Nanobody designs against the thioesterase THEM4

The target was the acyl-coenzyme A thioesterase THEM4 from Carboxydothermus, possibly represented here by a single domain. The binding site was a face of β-strands and adjoining loops, where aromatic and aliphatic side chains lay among lysines and glutamates.

Target sequence: MNEEEKSPNYCFACGKDNPYGLKLEFSYINDEAVAEFTARPEHQGYNGVMHGGLIATLLDEAMAQWLSFNGVRAVTAEMSIKFKKPVPIGVPLTVKGKMIYKKRKIYEMEGYVFGPEEQILAFAVAKFWQTEGEK

Starting nanobody: QVQLVESGGGLVQPGGSLRLSCAASGFTFDDYRMYWVRQAPGKGPEWLSHMSPDFNIKKYTDSVKGRFTISRDNAKNTLYLQMNSLKPDDTAVYYCVAEPLARPDRVYWGQGTQVTVSS

Structure prediction before any mutation:
Amino acid sequence: MNEEEKSPNYCFACGKDNPYGLKLEFSYINDEAVAEFTARPEHQGYNGVMHGGLIATLLDEAMAQWLSFNGVRAVTAEMSIKFKKPVPIGVPLTVKGKMIYKKRKIYEMEGYVFGPEEQILAFAVAKFWQTEGEK
Amino acid sequence: QVQLVESGGGLVQPGGSLRLSCAASGFTFDDYRMYWVRQAPGKGPEWLSHMSPDFNIKKYTDSVKGRFTISRDNAKNTLYLQMNSLKPDDTAVYYCVAEPLARPDRVYWGQGTQVTVSS
């Protein structure tokens, strides 16, 4: 079962055993991978704002989780990110990932970070390369 | 309140061209995926094309790929569909559809514009 085949227990993004990790927990809702997250002070880049690299981690994990929920093993091949608005520390966020297009072994994915009023704070597009999984 | 108003439809001969516009208001246009959907008489809706809010990403159904071009002007809150090499089978009401990325189950439809391709 998917829960028994969990992400590596030490994964920085979703690993439950990583003491420094983000411990993201995704659900699959309406063909999207969805997680709630509130950044802590240790996640900041500039004072009060989440580090851009950690925002990228949220986006990458959301897209990867969609693939995992759909039985696809893949690696991130490329990702482009628009940092549309600052992502404040201490503010509840919604992180989502979904597939927008598939051709052969390439999955084109979108990722989003939404603020509490559903405003988009960060947006990513990525290509994932399927390694195995669906036969 | 969300409003989508299509324009640019009309009667055109086979092989001709039309450019449809969709003026949007009442929402943050940059946060929405936009679609063109058409419905011919006696048929179900056909989702022709969509455009993500950023990175100029465009997708098309096979029936219009190469003939139709979707575009958006975020400064004018306007979506476009350039339709070339029109065929009688393209006759339909064309709708602009807006999908908020935060709430994809809550899409908004325009009232549509008629396109008729006939000799």

Residues were numbered sequentially along each chain, without an antibody numbering scheme. All three of the nanobody's complementarity-determining regions (CDRs) reached the site, with CDR2 near the target's Lys82, Phe123 and Val125, and CDR3 near its Tyr112, Phe114 and Glu118. Structures and changes in binding alike came from a prediction model's assessment of each interface, and none was measured. Each design was made from, and compared with, the best one so far, called the reference.

Design 1. The CDR2 edit S52F ranked lower than the starting nanobody, which remained the reference. The binder's Ser52 had donated a hydrogen bond to the target's Glu110. With phenylalanine there, the nanobody could not be placed reliably, perhaps because the ring was too bulky for a position suited to a compact residue.

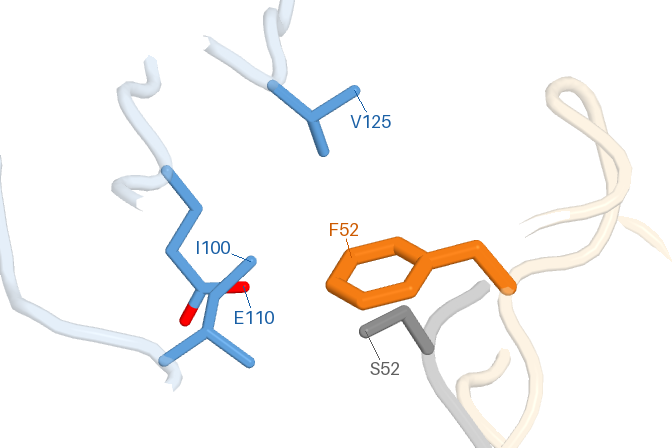
S52F is shown near the target's Ile100, Glu110 and Val125, with the old side chain gray, the new one orange and target residues blue. Here and below, any dashes link polar atoms that lie close in one sampled model; the text goes by what most predictions agree on, which may be fewer bonds.

Design 2. With R33Y in CDR1, the modelled interface deteriorated. The binder's Arg33 had formed a salt bridge with the target's Glu110 and a hydrogen bond to Tyr112, although it lay close to the like-charged Lys98. Tyrosine gave no dependable binding mode and, being neutral, could not have replaced the salt bridge. The edit was dropped.

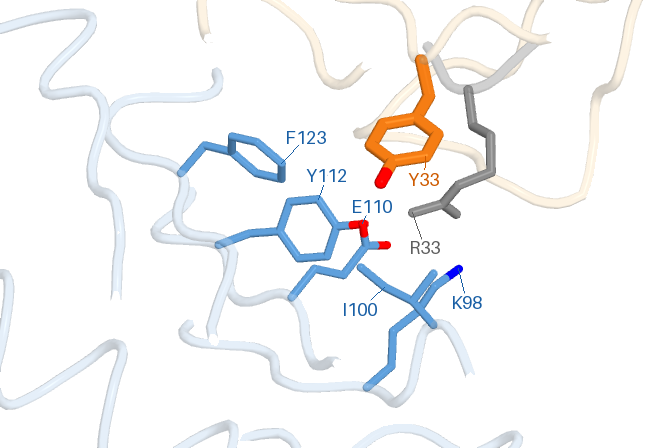
R33Y is shown with the target's Lys98, Glu110, Tyr112 and Phe123.

Design 3. R33K, at the same position, was expected to hurt binding and was not kept. Lysine preserved the positive charge, yet the predicted complex was uncertain. This suggested that charge alone was insufficient, and that the target's Glu110 and Tyr112 were better served by the reach and broad hydrogen-bonding group of arginine.

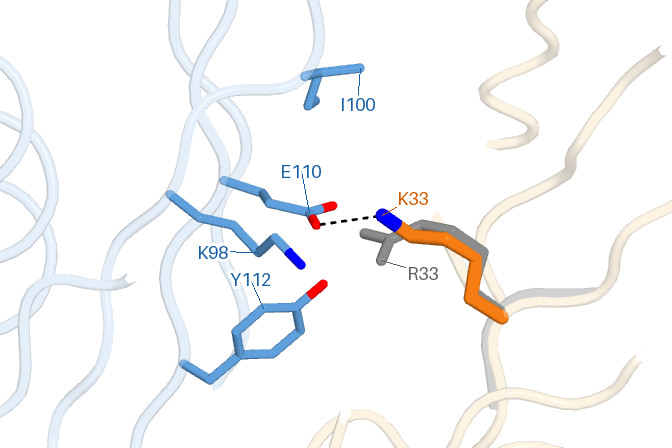
R33K is shown with the target's Lys98, Glu110 and Tyr112.

Design 4. The CDR2 edit D54E ranked higher and became the reference. The binder's Asp54 had formed salt bridges with the target's Lys82 and Lys84 while resting against Lys82 and Phe123. Glu54 retained that packing and the bridge to Lys84, but lost the bridge to Lys82. The longer side chain may have met Lys84 at a better angle, although the contacts alone did not explain the gain.

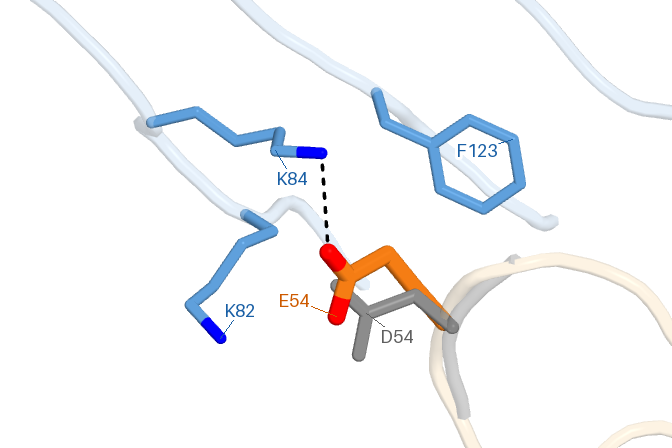
D54E is shown with the target's Lys82, Lys84 and Phe123.

Design 5. A102F in CDR3 left the modelled interface essentially unchanged, so the reference stood. Like alanine, Phe102 lay against the target's Phe114 and Glu118 and made a backbone hydrogen bond to Lys96. The ring also reached Thr94, but the binder's neighbouring Arg103 lost its packing against Glu118. The gain and the loss may have cancelled.

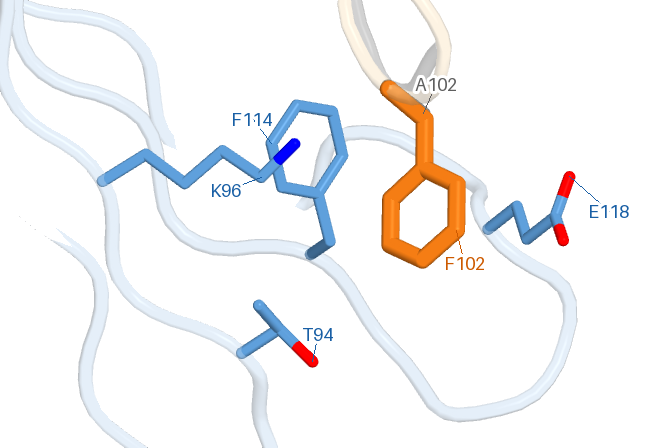
A102F is shown with the target's Thr94, Lys96, Phe114 and Glu118.

Design 6. For F55Y in CDR2, the ranking was far lower, and the edit was discarded. The binder's Phe55 had nestled among the target's Ser80, Ile81, Lys82, Phe123 and Val125. Adding only a hydroxyl left the model without a convincing complex. The ring probably occupied a close-fitting spot that offered the polar group too little room or no suitable partner.

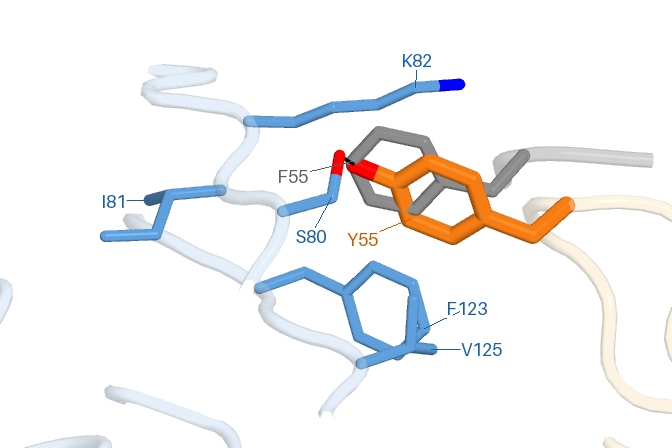
F55Y is shown with the target's Ser80, Ile81, Lys82, Phe123 and Val125.

Design 7. The CDR2 edit I57T ranked about level with the reference and was not adopted. The binder's Ile57 had leaned on the target's Val125, whereas the smaller, more polar threonine only grazed Val125 and Glu110. Close packing here apparently contributed little, and the β-branched shape shared by both residues may have sufficed.

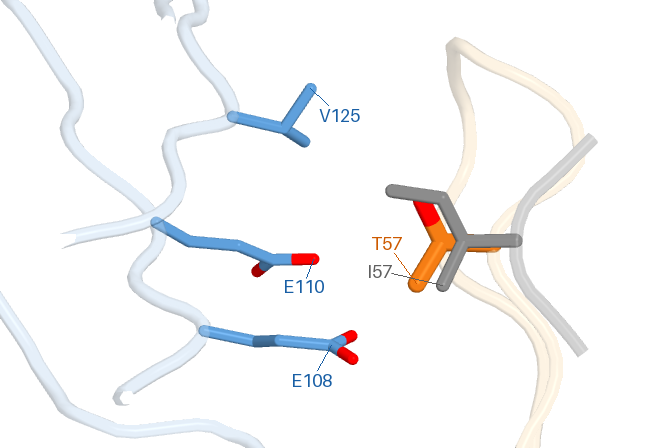
I57T is shown with the target's Glu108, Glu110 and Val125.

Design 8. D30S in CDR1, with E54Q and I57G in CDR2, made the modelled interface deteriorate sharply, and none was kept. In the reference, the target's Lys84 had engaged the backbone of the binder's Asp30 and the carboxylate of Glu54, while Ile57 touched Val125. The edits removed negative charge near Lys84 and put a flexible glycine in CDR2. No trustworthy pose emerged, and the loss could not be assigned to one edit.

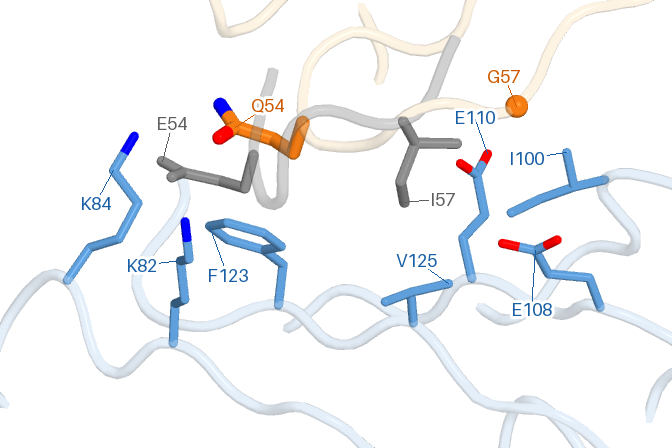
E54Q and I57G are shown with target residues including Lys82, Lys84, Phe123 and Val125.

Design 9. Together, D31F in CDR1, K59R in CDR2 and P104L in CDR3 were expected to hurt binding greatly, and all were set aside. The binder's Asp31 had paired with the target's Lys84 and lain against Ile120. Lys59 had paired with Glu108 and contacted the target's Tyr101, while Pro104 only brushed Glu32. The new binding mode was unresolved. Losing the charge of Asp31 was a plausible cause, but so were a bulkier residue 59 and a less constrained CDR3.

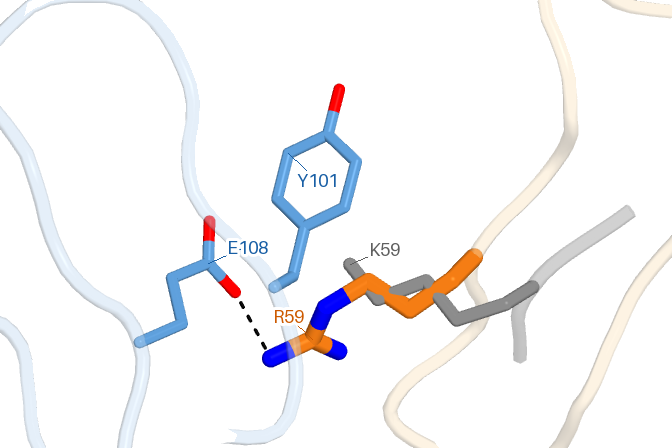
K59R is shown with the target's Tyr101 and Glu108.

Design 10. The combination of E54I and K59A in CDR2 with R103G in CDR3 ranked far lower, leaving the reference in place. The binder's Glu54, Lys59 and Arg103 had formed salt bridges with the target's Lys84, Glu108 and Glu118, respectively. None of the replacements carried a charge, and the model found no reliable placement. Charge pairing probably mattered collectively, though the share of each bridge remained unknown.

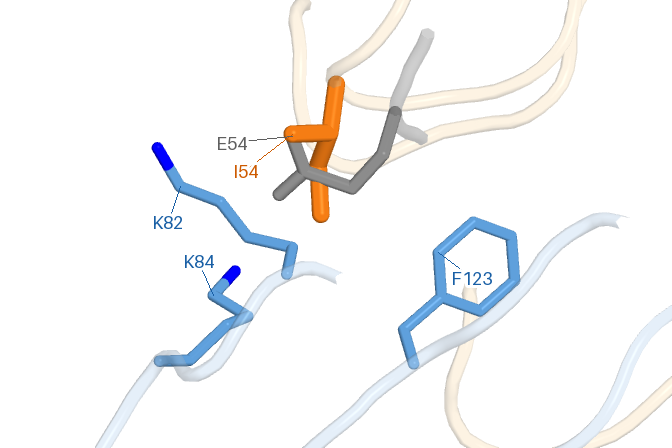
E54I is shown with the target's Lys82, Lys84 and Phe123.

Design 11. With S52P in CDR2, the modelled interface improved, and this design became the reference. The serine's hydrogen bond to the target's Glu110 disappeared, and Pro52 settled against Phe123, a contact that the binder's Pro53 gave up. The hydrogen bond was evidently dispensable. Unlike phenylalanine, proline may have been compact enough to fit, and it may also have steadied the loop.

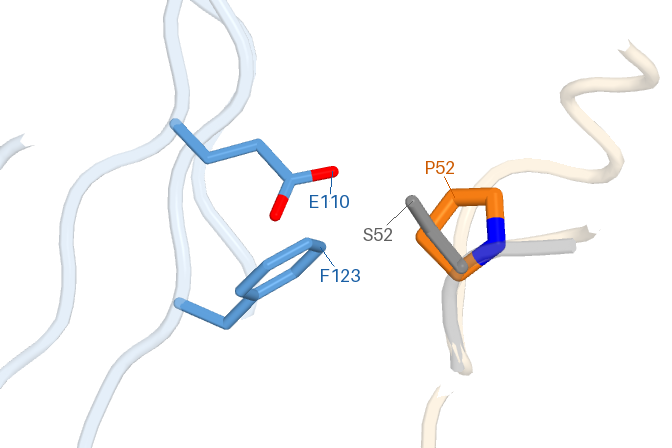
S52P is shown with the target's Glu110 and Phe123.

Design 12. The CDR3 edit L101M ranked lower and was not carried forward. The binder's Leu101 had packed against the target's Tyr112, Phe114, Ile120 and Phe123. Methionine lost the contact with Phe123 but held the others, while the binder's Pro53 regained Phe123. With these neighbouring residues, branched leucine perhaps filled the hydrophobic patch better than flexible methionine.

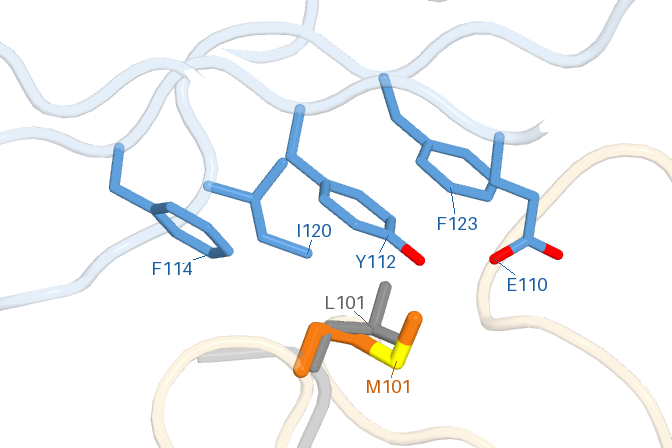
L101M is shown with the target's Tyr112, Phe114, Ile120 and Phe123.

Design 13. Together, P100N, L101M and A102F in CDR3 were expected to help binding, and all entered the reference. Binder residue 100 made no persistent target contact before or after. Met101 again lacked the contact with the target's Phe123, Phe102 added Thr94, and the binder's Pro53 gained Ile120 and Phe123. Alone, L101M had ranked lower, and A102F had been neutral in an earlier reference. Replacing proline may have let the loop seat both side chains better, but P100N was never tried alone, so no single edit could be credited.

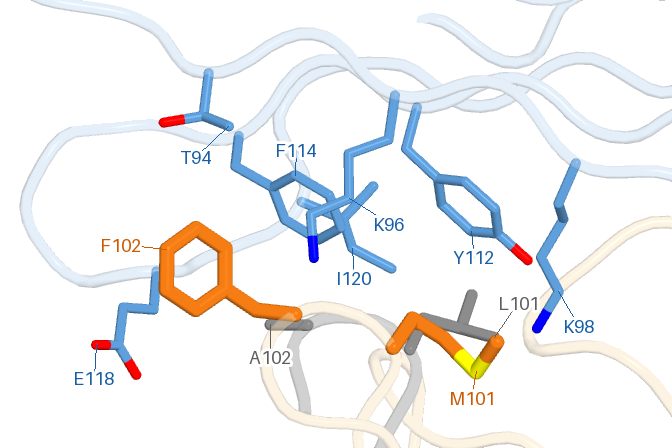
L101M and A102F are shown with target residues including Thr94, Tyr112, Phe114 and Ile120.

Design 14. For I57M in CDR2, the modelled interface deteriorated severely, and isoleucine was retained. Met57 kept the contact with the target's Val125 and extended to Ile100 and Glu108, while the binder's Lys59 gained a contact with the target's Tyr101. These added contacts did not explain the decline. Since threonine had been tolerated, the longer, unbranched side chain may have crowded the region around Glu108.

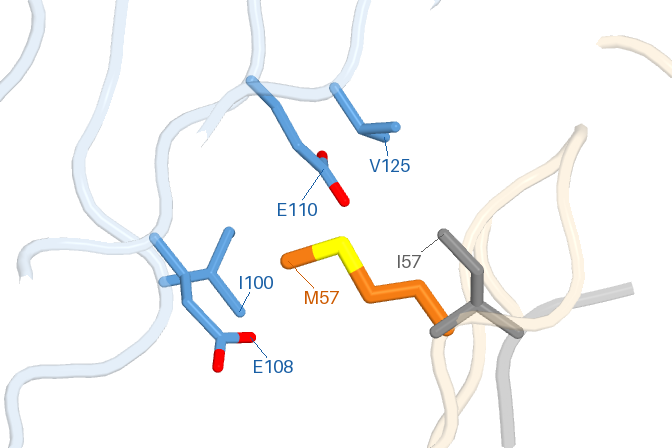
I57M is shown with the target's Ile100, Glu108, Glu110 and Val125.

Design 15. The CDR1 edit R33H ranked far lower and was rejected. The binder's Arg33 had still formed its salt bridge with the target's Glu110, whereas histidine, shorter and mostly uncharged, yielded no credible pose. Together with the tyrosine and lysine results, this suggested a need for both the charge and the geometry of arginine.

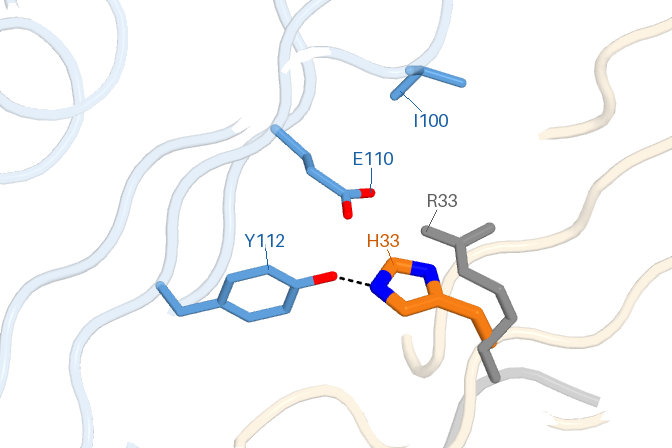
R33H is shown with the target's Ile100, Glu110 and Tyr112.

The best design overall was design 13, which carried S52P, D54E, P100N, L101M and A102F. It ranked far higher than the starting nanobody, and its interface was predicted with confidence.

Final nanobody: QVQLVESGGGLVQPGGSLRLSCAASGFTFDDYRMYWVRQAPGKGPEWLSHMPPEFNIKKYTDSVKGRFTISRDNAKNTLYLQMNSLKPDDTAVYYCVAENMFRPDRVYWGQGTQVTVSS

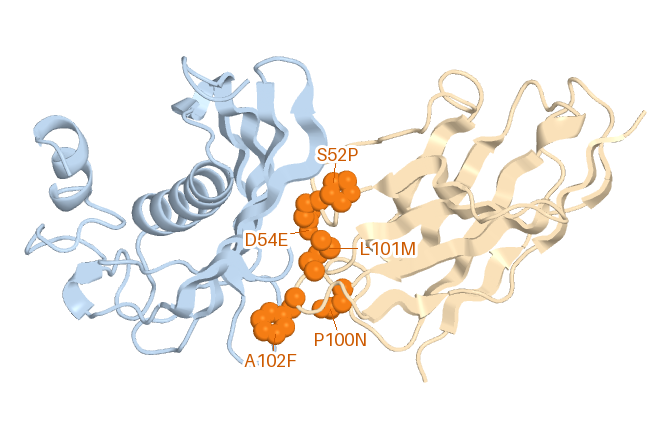
The whole final complex is shown with the target pale blue, the binder pale orange and the side chains that differ from the start as orange spheres.

The predictions favored a binder with a hydrophobic centre bordered by complementary charges. The clearest preferences were for Phe55 against the target's Ser80 to Lys82, Phe123 and Val125, and for Arg33 opposite Glu110. Compact proline at binder position 52 suited Phe123, and glutamate at 54 was preferred to aspartate beside Lys84. In CDR3, hydrophobic residues at 101 and 102 covered the target's Tyr112, Phe114 and Ile120, with Met101 and Phe102 favored only in the combination that included Asn100. The binder's Asp31, Lys59 and Arg103 paired with Lys84, Glu108 and Glu118, although they were changed only in combined edits. Position 57 accepted β-branched isoleucine or threonine. The predictions argued against an aromatic ring at 52, a hydroxyl on the ring at 55, methionine at 57, any tested replacement of Arg33, and removing several salt bridges at once.